Engineer: The target is a Cof-type HAD-IIB family hydrolase from Bacteroidota: MIKAIFFDVDGTLLSFRTHRVPDSAVEALQRAREKGVKLFIASGRRKADIDQAHLPDVFDGYVTLNGSRCFLSDGTVVFERFIDREDIETLVAWQQTSQAFPCALVTQEKLHLNFTDENVALLGRQLNLEMPPADDLQEWIAVARSGVSQMLWFISPQQQAEVMAHFSHCRMVRWSPLFGDVIPESAGKDVGIARMVNYLGIRMEDTMAFGDGGNDIAMLHAVGTGVAMGNAAPEVRRAADFVTTPVDEDGIALAFEHFDLL

The starting binder is a nanobody, numbered sequentially along its chain: QVQLVESGGGLVQAGGSLRLSCAASGIDFGVSLMAWYRQDPGKQRALVARISIRGKTNYDDSVKGRFTISRDNAKNTVHLQMNSLKPEDTAVYYCNAALSRERGHYWGQGTQVTVSS

Folding the sequences together gives this model.
């Protein structure tokens, strides 16, 4: 029996086209909750950015920052990890060279950019979010050194392997051609979900997850039933146990019907 | 035309075994979520076992450890191995297919399983 369901936000609960949760998904979530199913967010976003999406008030907990910070709706922190200082110092040195790339540091209060470009602006439009102005470089360095659990690195998929080879204890998960999310090597949506269900006494085989991005692949593999949205890339769909219709074609509701959650 | 044809039902003594088979045609079996449901008189169909396109299985708690669902994608068949049968396992068993990106389920005609004391 499915006892807990984890949802990515962007391209899974929220349409990239409408920036809203489809009405069919809202109804499906409410009906599954009435059956006693626990509902969770599993996102690359920080909690404050999830709140800006105005999701229905049905979620029992949050796997945020691609699993680097996990907590229950009552505020209990279940798991948290920070990027290693060695990698922070490598990054700080790198960003002072001619090979610097736009990098957002995620803090509780805001994103801290070292500089912006056309790809940073495009991401803001894509997510319907106002991107902050760049920090002074020394302020940005100070924030990086204060400890961060996630960064956004605006490098192409073609650059990824070369850049990441210089870092020892962090890894990139990607859902966009514009940037990758960088998290501690010991984190991930799959790790965060495992910590959450262990805390709650739920077996992994009794879980389900929905995703559409490359940062969802590990999650879809790890849960008892992984569901890819119809709008997901082929490699994400191959990681799933079931491929539903797109977010804009009632994909969550259709999957809930197929799995007897309505 | 989608067709799901069940076989292997019948009468068996308690403690015995049966193997149900379902032959599927007219569907893209390799992308289908396959399941066995049961129906008791006057009740809605209830899930017994499900198997995903990647071979992950899910079981109703009442049959876990006694029943095994399997699929053969080369032959477009799904099976339910039913061991240690009990009188309460008596029901009509239905093969079910849910296709990726399609609304609704496809159902077989059902096969009777009767477990006597």
């Amino acid at each position: 029996m499915i006892k807990a369901i984890f949802f990515d936000v962007d391209g899974t609960l929220l349409s990239f086209r409408t920036h809203r949760v489809p009405d069919s998904a809202v109804e499906a979530l409410q009906r599954a909750r009435e059956k006693g199913v626990k509902l969770f967010i599993a996102s690359g976003r920080r909690k404050a950015d999830i709140d800006q999406a105005h999701l229905p008030d049905v979620f029992d907990g949050y796997v945020t920052l691609n699993g680097s910070r996990c907590f229950l709706s009552d505020g209990t922190v279940v798991f948290e990890r920070f990027i290693d200082r060695e990698d922070i110092e490598t990054l700080v040195a790198w960003q002072q060279t001619s090979q610097a790339f736009p990098c957002a540091l995620v803090t509780q209060e805001k994103l801290h950019l070292n500089f912006t470009d056309e790809n940073v602006a495009l991401l803001g439009r894509q997510l319907n979010l106002e991107m902050p102005p760049a920090d002074d470089l020394q302020e940005w360095i100070a924030v990086a050194r204060s400890g961060v659990s996630q960064m956004l690195w605006f490098i192409s998929p073609q650059q990824q392997a070369e850049v990441m080879a210089h870092f020892s204890h962090c890894r990139m998960v990607r859902w966009s051609p514009l940037f990758g999310d960088v998290i501690p090597e010991s984190a991930g949506k799959d790790v965060g979900i495992a910590r959450m269900v262990n805390y709650l006494g739920i077996r992994m085989e009794d879980t389900m997850a929905f995703g559409d991005g490359g940062n969802d692949i590990a999650m879809l593999h790890a849960v008892g039933t992984g569901v890819a949205m119809g709008n997901a890339a082929p490699e994400v769909r191959r990681a799933a146990d079931f491929v539903t219709t797109p977010v804009d074609e009632d994909g969550i509701a259709l999957a809930f019907e197929h799995f007897d959650l309505l | 035309q989608v067709q799901l044809v069940e076989s292997g039902g019948g009468l068996v003594q308690a403690g015995g075994s049966l193997r149900l088979s379902c032959a599927a045609s007219g569907i893209d079996f390799g992308v289908s979520l396959m399941a066995w449901y049961r129906q008791d008189p006057g009740k809605q169909r209830a899930l017994v076992a499900r198997i995903s396109i990647r071979g992950k299985t899910n079981y109703d708690d009442s049959v876990k450890g006694r029943f095994t669902i399997s699929r053969d994608n080369a032959k477009n068949t799904v099976h339910l191995q039913m061991n240690s049968l009990k009188p309460e396992d008596t029901a009509v068993y239905y093969c079910n297919a849910a296709l990726s990106r399609e609304r609704g389920h496809y159902w077989g005609q059902g096969t009777q399983v009767t477990v006597s004391s």

Analyst: Every structure and outcome here is computed, and none is confirmed by experiment.

Engineer: What happens with R50S, R54Y and R101Y in the binder?

Analyst: R50 and R54, in CDR2, form salt bridges with target D260 and D241 respectively, while R101, in CDR3, hydrogen-bonds to the target's V243 backbone. Predicted affinity is lower. The mutant has no reliable placement; losing the charge pairs may contribute, but no substitution can be singled out.

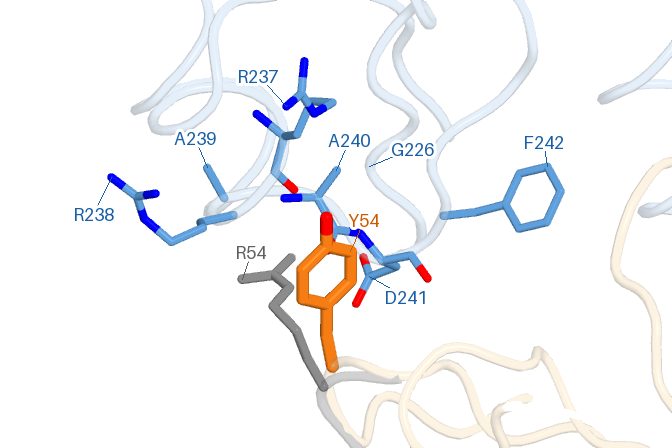
R54Y overlaid on the earlier pose near target A239, A240 and D241, with the old side chain gray, the new one orange and target residues blue. Throughout, dashed lines are the polar contacts of just the one model drawn; only those that persist from model to model count as bonds in the text.

Engineer: And A98L, S100F and E102M, all in CDR3?

Analyst: A98 rests against target H258, S100 hydrogen-bonds to the V243 backbone, and E102 makes a backbone bond to H258. This mutant is less likely to bind, by the model. Its position is uncertain, and the added hydrophobic bulk may crowd the loop.

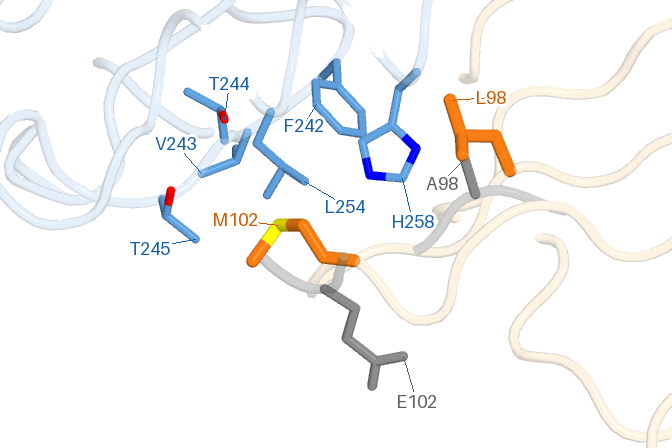
A98L and E102M near target F242, L254 and H258.

Engineer: What about R54T, R101A and R103G?

Analyst: R54 pairs with target D241, R101 lies against T245, and R103, in CDR3, pairs with D250. The combination is expected to reduce affinity. No dependable complex emerges, perhaps because shortening these arginines sacrifices both reach and charge.

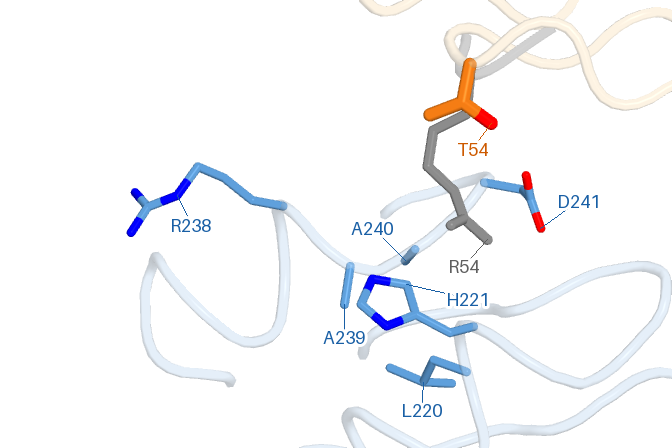
R54T overlaid on the earlier pose near target A239, A240 and D241.

Engineer: S100A alone removes the hydroxyl from the serine bonded to target V243. How does it fare?

Analyst: Predicted affinity is higher, and this becomes the incumbent. Alanine only grazes V243, but binder R101 now packs there, and binder I53 gains a backbone bond to target D241. The serine's bond seems dispensable, and the neighbors may settle better without it.

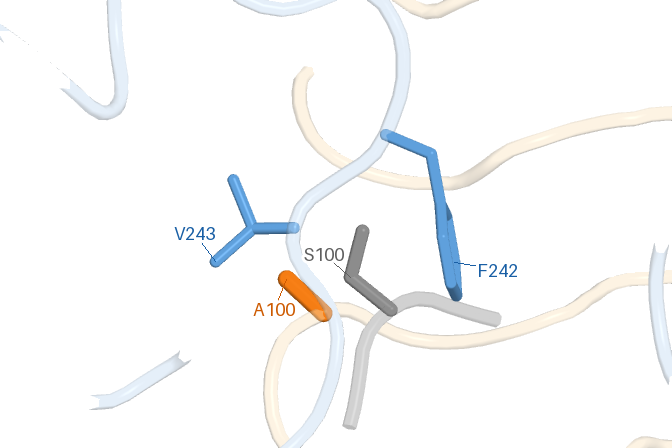
S100A beside target F242 and V243.

Engineer: On that incumbent, what do D28I, L33D and K56R do?

Analyst: In CDR1, D28 has no lasting contact, while L33 sits against target F242 and F259. K56, in CDR2, pairs with D241. The set is predicted to diminish binding sharply, and the model cannot place it reliably. Putting a charge against aromatic rings is a plausible cause, though L33D is not isolated.

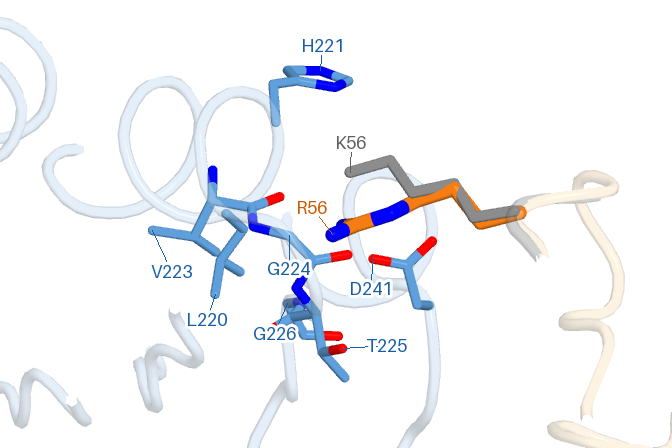
K56R overlaid on the earlier pose near target H221, V223 and D241.

Engineer: R103E reverses a charge in CDR3. What does that arginine touch?

Analyst: It forms a salt bridge with target D250 and bonds to the E249 backbone. With glutamate, predicted affinity is much lower. No convincing arrangement remains, probably because an acid now faces an acidic patch.

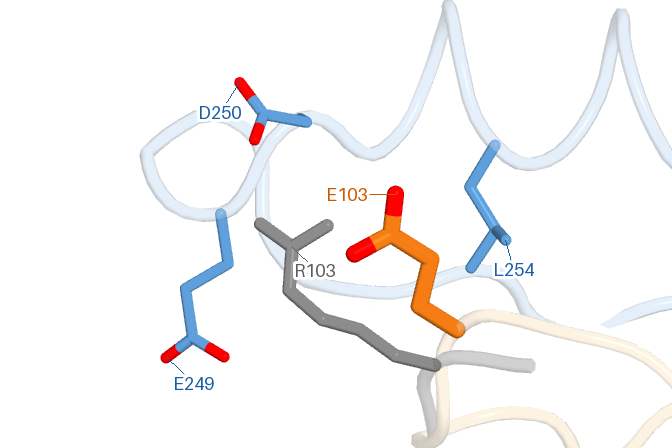
R103E overlaid on the earlier pose near target E249, D250 and L254.

Engineer: What about I53R in CDR2?

Analyst: I53 lies against target A240 and D241, sharing a backbone bond with the latter. The substitution is expected to enhance affinity, so it joins S100A in the incumbent. Arginine only brushes R237, R238, A240, D241 and V243. Positive charge near D241 may help, but such light contacts do not clearly explain the gain.

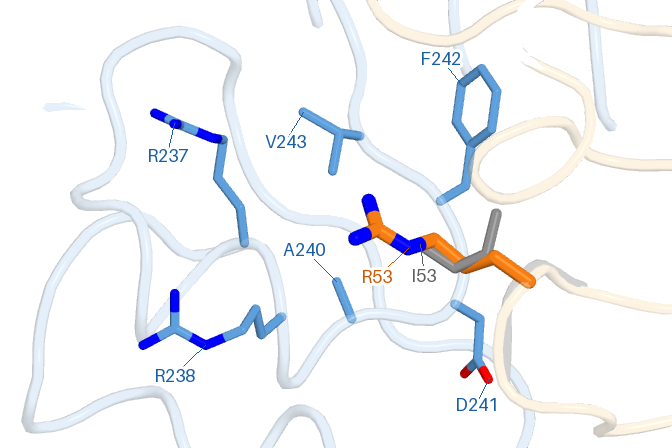
I53R near target R237, A240, D241 and V243.

Engineer: A98F puts a ring where alanine meets target H258. What follows?

Analyst: The mutant is far less likely to bind, by the model. Phenylalanine reaches target F242 as well as H258, but binder R101 loses its backbone bond and packing with V243. The large nonpolar ring may gain its contact by displacing the rest of CDR3.

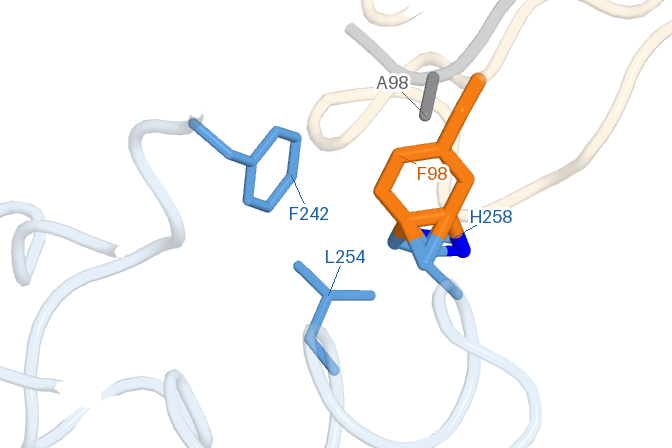
A98F among target F242, L254 and H258.

Engineer: And R54I by itself?

Analyst: In the incumbent, R54 just rests on target A239 and A240. Predicted affinity is about the same. Isoleucine leans on D241, and binder L99 gains a backbone bond to H258 while R101 lets go of V243. Position 54 apparently needs no positive charge in this background.

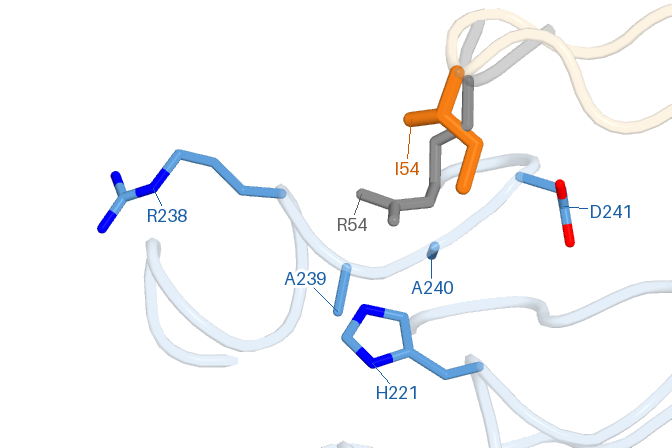
R54I near target A239, A240 and D241.

Engineer: How do R53E, A98S and A100L fare together?

Analyst: R53 skims the target around D241, A98 touches H258, and A100 grazes F242 and V243. Binding is predicted to change little. The nanobody shifts: E53 and S98 hydrogen-bond to H258, and L100 nestles among F242, T245 and L254. These gains may be offset as binder R50 and S52 lose their bonds to target D260 and D241.

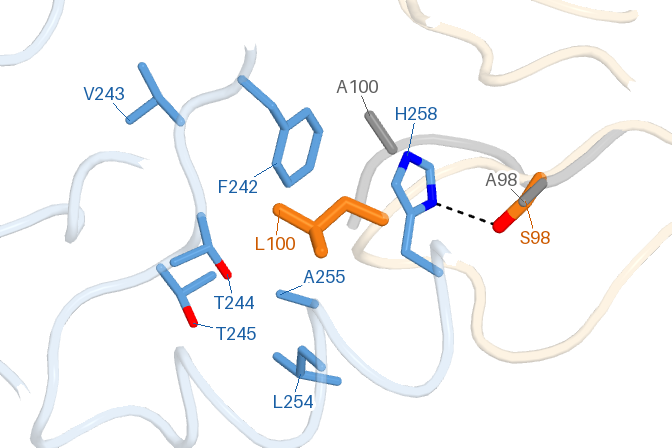
A100L and A98S near target F242, L254 and H258, with the old binder overlaid on the new pose.

Engineer: What about R53I, A98F and R101F?

Analyst: R53 lightly touches target D241, A98 meets H258, and R101 holds V243. These substitutions are expected to reduce affinity greatly, and the placement is unresolved. That fits the earlier predictions against isoleucine at 53 and phenylalanine at 98, leaving the role of R101F unknown.

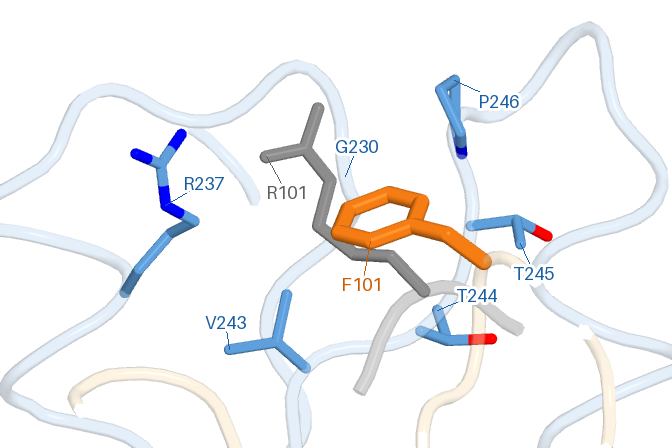
R101F near target R237, V243 and T245.

Engineer: Does K56R matter alone?

Analyst: K56 pairs with target D241 and bonds to the backbones of H221 and V223. Predicted affinity holds steady. Arginine adds a bond to the G224 backbone but loses the salt bridge, which looks like an even trade.

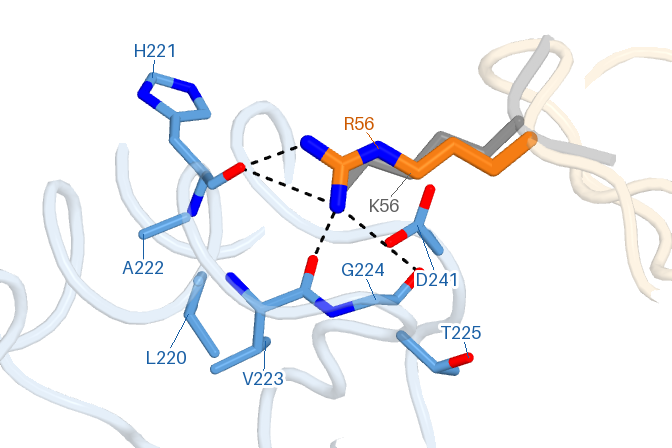
K56R near target H221, V223, G224 and D241.

Engineer: And N58K, also in CDR2?

Analyst: N58 makes only glancing contact with target E205 and T225. Lysine is predicted to diminish binding. It bonds to the E205 backbone and pairs with D206, but binder R50 loses its salt bridge to D260. The peripheral gain may not repay that loss.

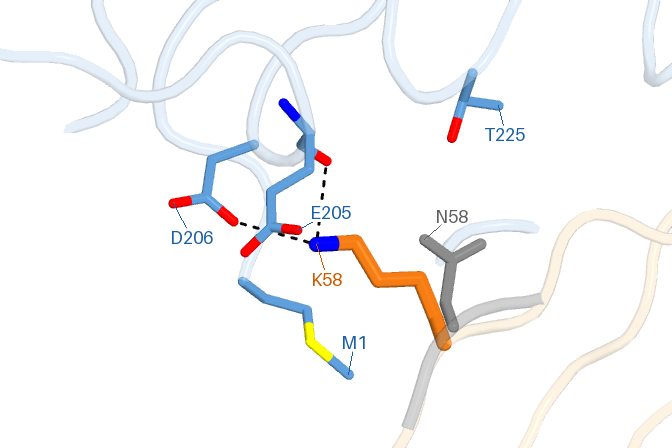
N58K near target E205, D206 and T225.

Engineer: What comes of A98H, R101Q and H105L in CDR3?

Analyst: A98 and H105 both touch target H258, H105 with a hydrogen bond, while R101 holds V243 near the like-charged R237. The mutant is about as likely to bind, by the model. H98 now hydrogen-bonds to H258, L105 keeps the packing, and Q101 retains V243 without the repulsion. Binder R50 again loses its D260 salt bridge, possibly cancelling any benefit.

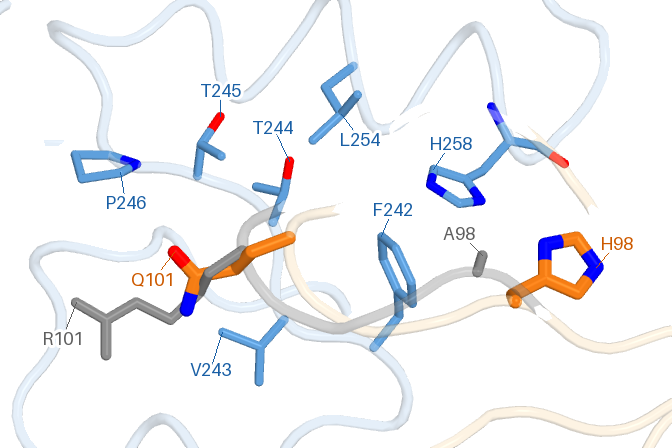
R101Q and A98H near target V243, T245 and H258.

Engineer: R54D replaces the arginine resting on target A239 and A240 with an acid. What is the result?

Analyst: Predicted affinity is lower. Aspartate scarcely reaches target R238, and binder S52 and K56 lose hydrogen bonds to D241 and H221. Since isoleucine is tolerated, a short, negative side chain near D241 is the likely problem.

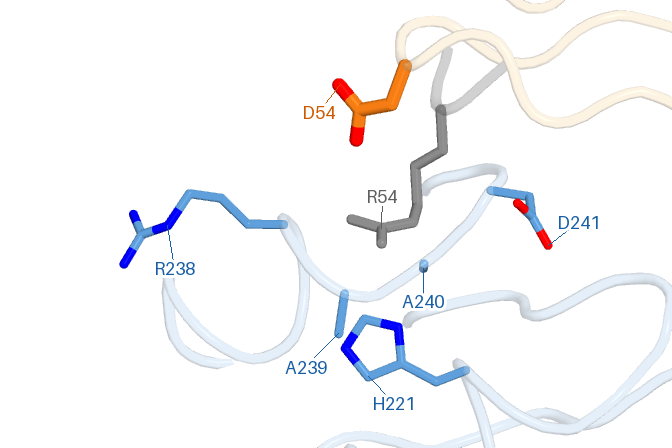
R54D near target R238, A240 and D241.

Engineer: What about S32N with R54I and K56R?

Analyst: S32, in CDR1, has no persistent contact; R54 rests on target A239 and A240, and K56 pairs with D241. The combination is predicted to boost binding and becomes the incumbent. I54 packs against A240 and D241, while R56 keeps the salt bridge and bonds to the L220, H221 and V223 backbones. Binder R103 trades D250 for E257, and N32 stays clear of the target. R54I and K56R are each neutral alone, so they may cooperate, or S32N may act indirectly.

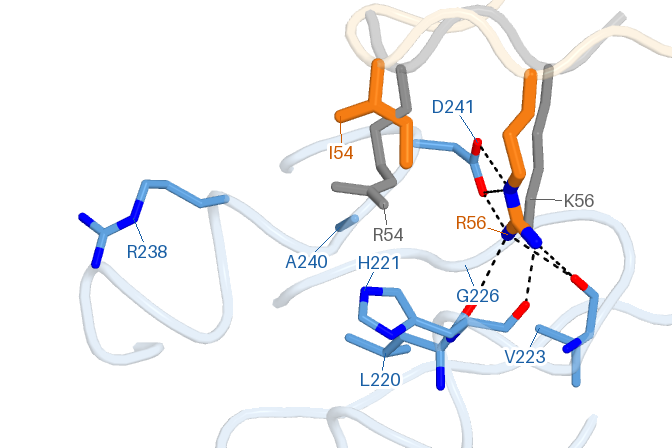
K56R and R54I near target L220, H221, V223, A240 and D241.

Engineer: Which design is best overall?

Analyst: That last mutant, carrying S32N, I53R, R54I, K56R and S100A. Its interface is confidently modelled, and its predicted affinity is much higher than at the start. Its sequence is: QVQLVESGGGLVQAGGSLRLSCAASGIDFGVNLMAWYRQDPGKQRALVARISRIGRTNYDDSVKGRFTISRDNAKNTVHLQMNSLKPEDTAVYYCNAALARERGHYWGQGTQVTVSS

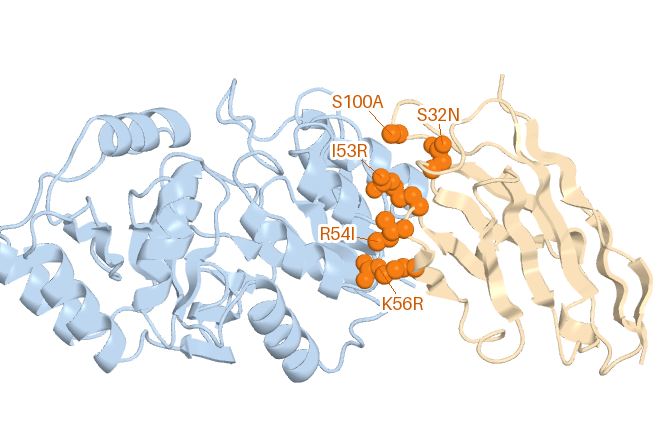
The final complex, with the target pale blue, the binder pale orange and side chains that differ from the start as orange spheres.

Engineer: So what does this target want from a binder?

Analyst: The predictions favor surrounding target D241 with CDR2: serine at 52 to hydrogen-bond, arginines at 53 and 56 to reach nearby backbone, and isoleucine at 54 to pack alongside. Binder L33 and R50 cover target F259, while framework Y37 bonds to D260. CDR3 grips target H258 through its backbone, A98 and H105, with alanine preferred to serine at 100 and a positive residue at 103 facing the target's acids.

They disfavor acids at binder 54 and 103, phenylalanine at 98 and lysine at 58, and probably a charge at 33. A new contact appears worthwhile only if it does not cost more elsewhere in the interface.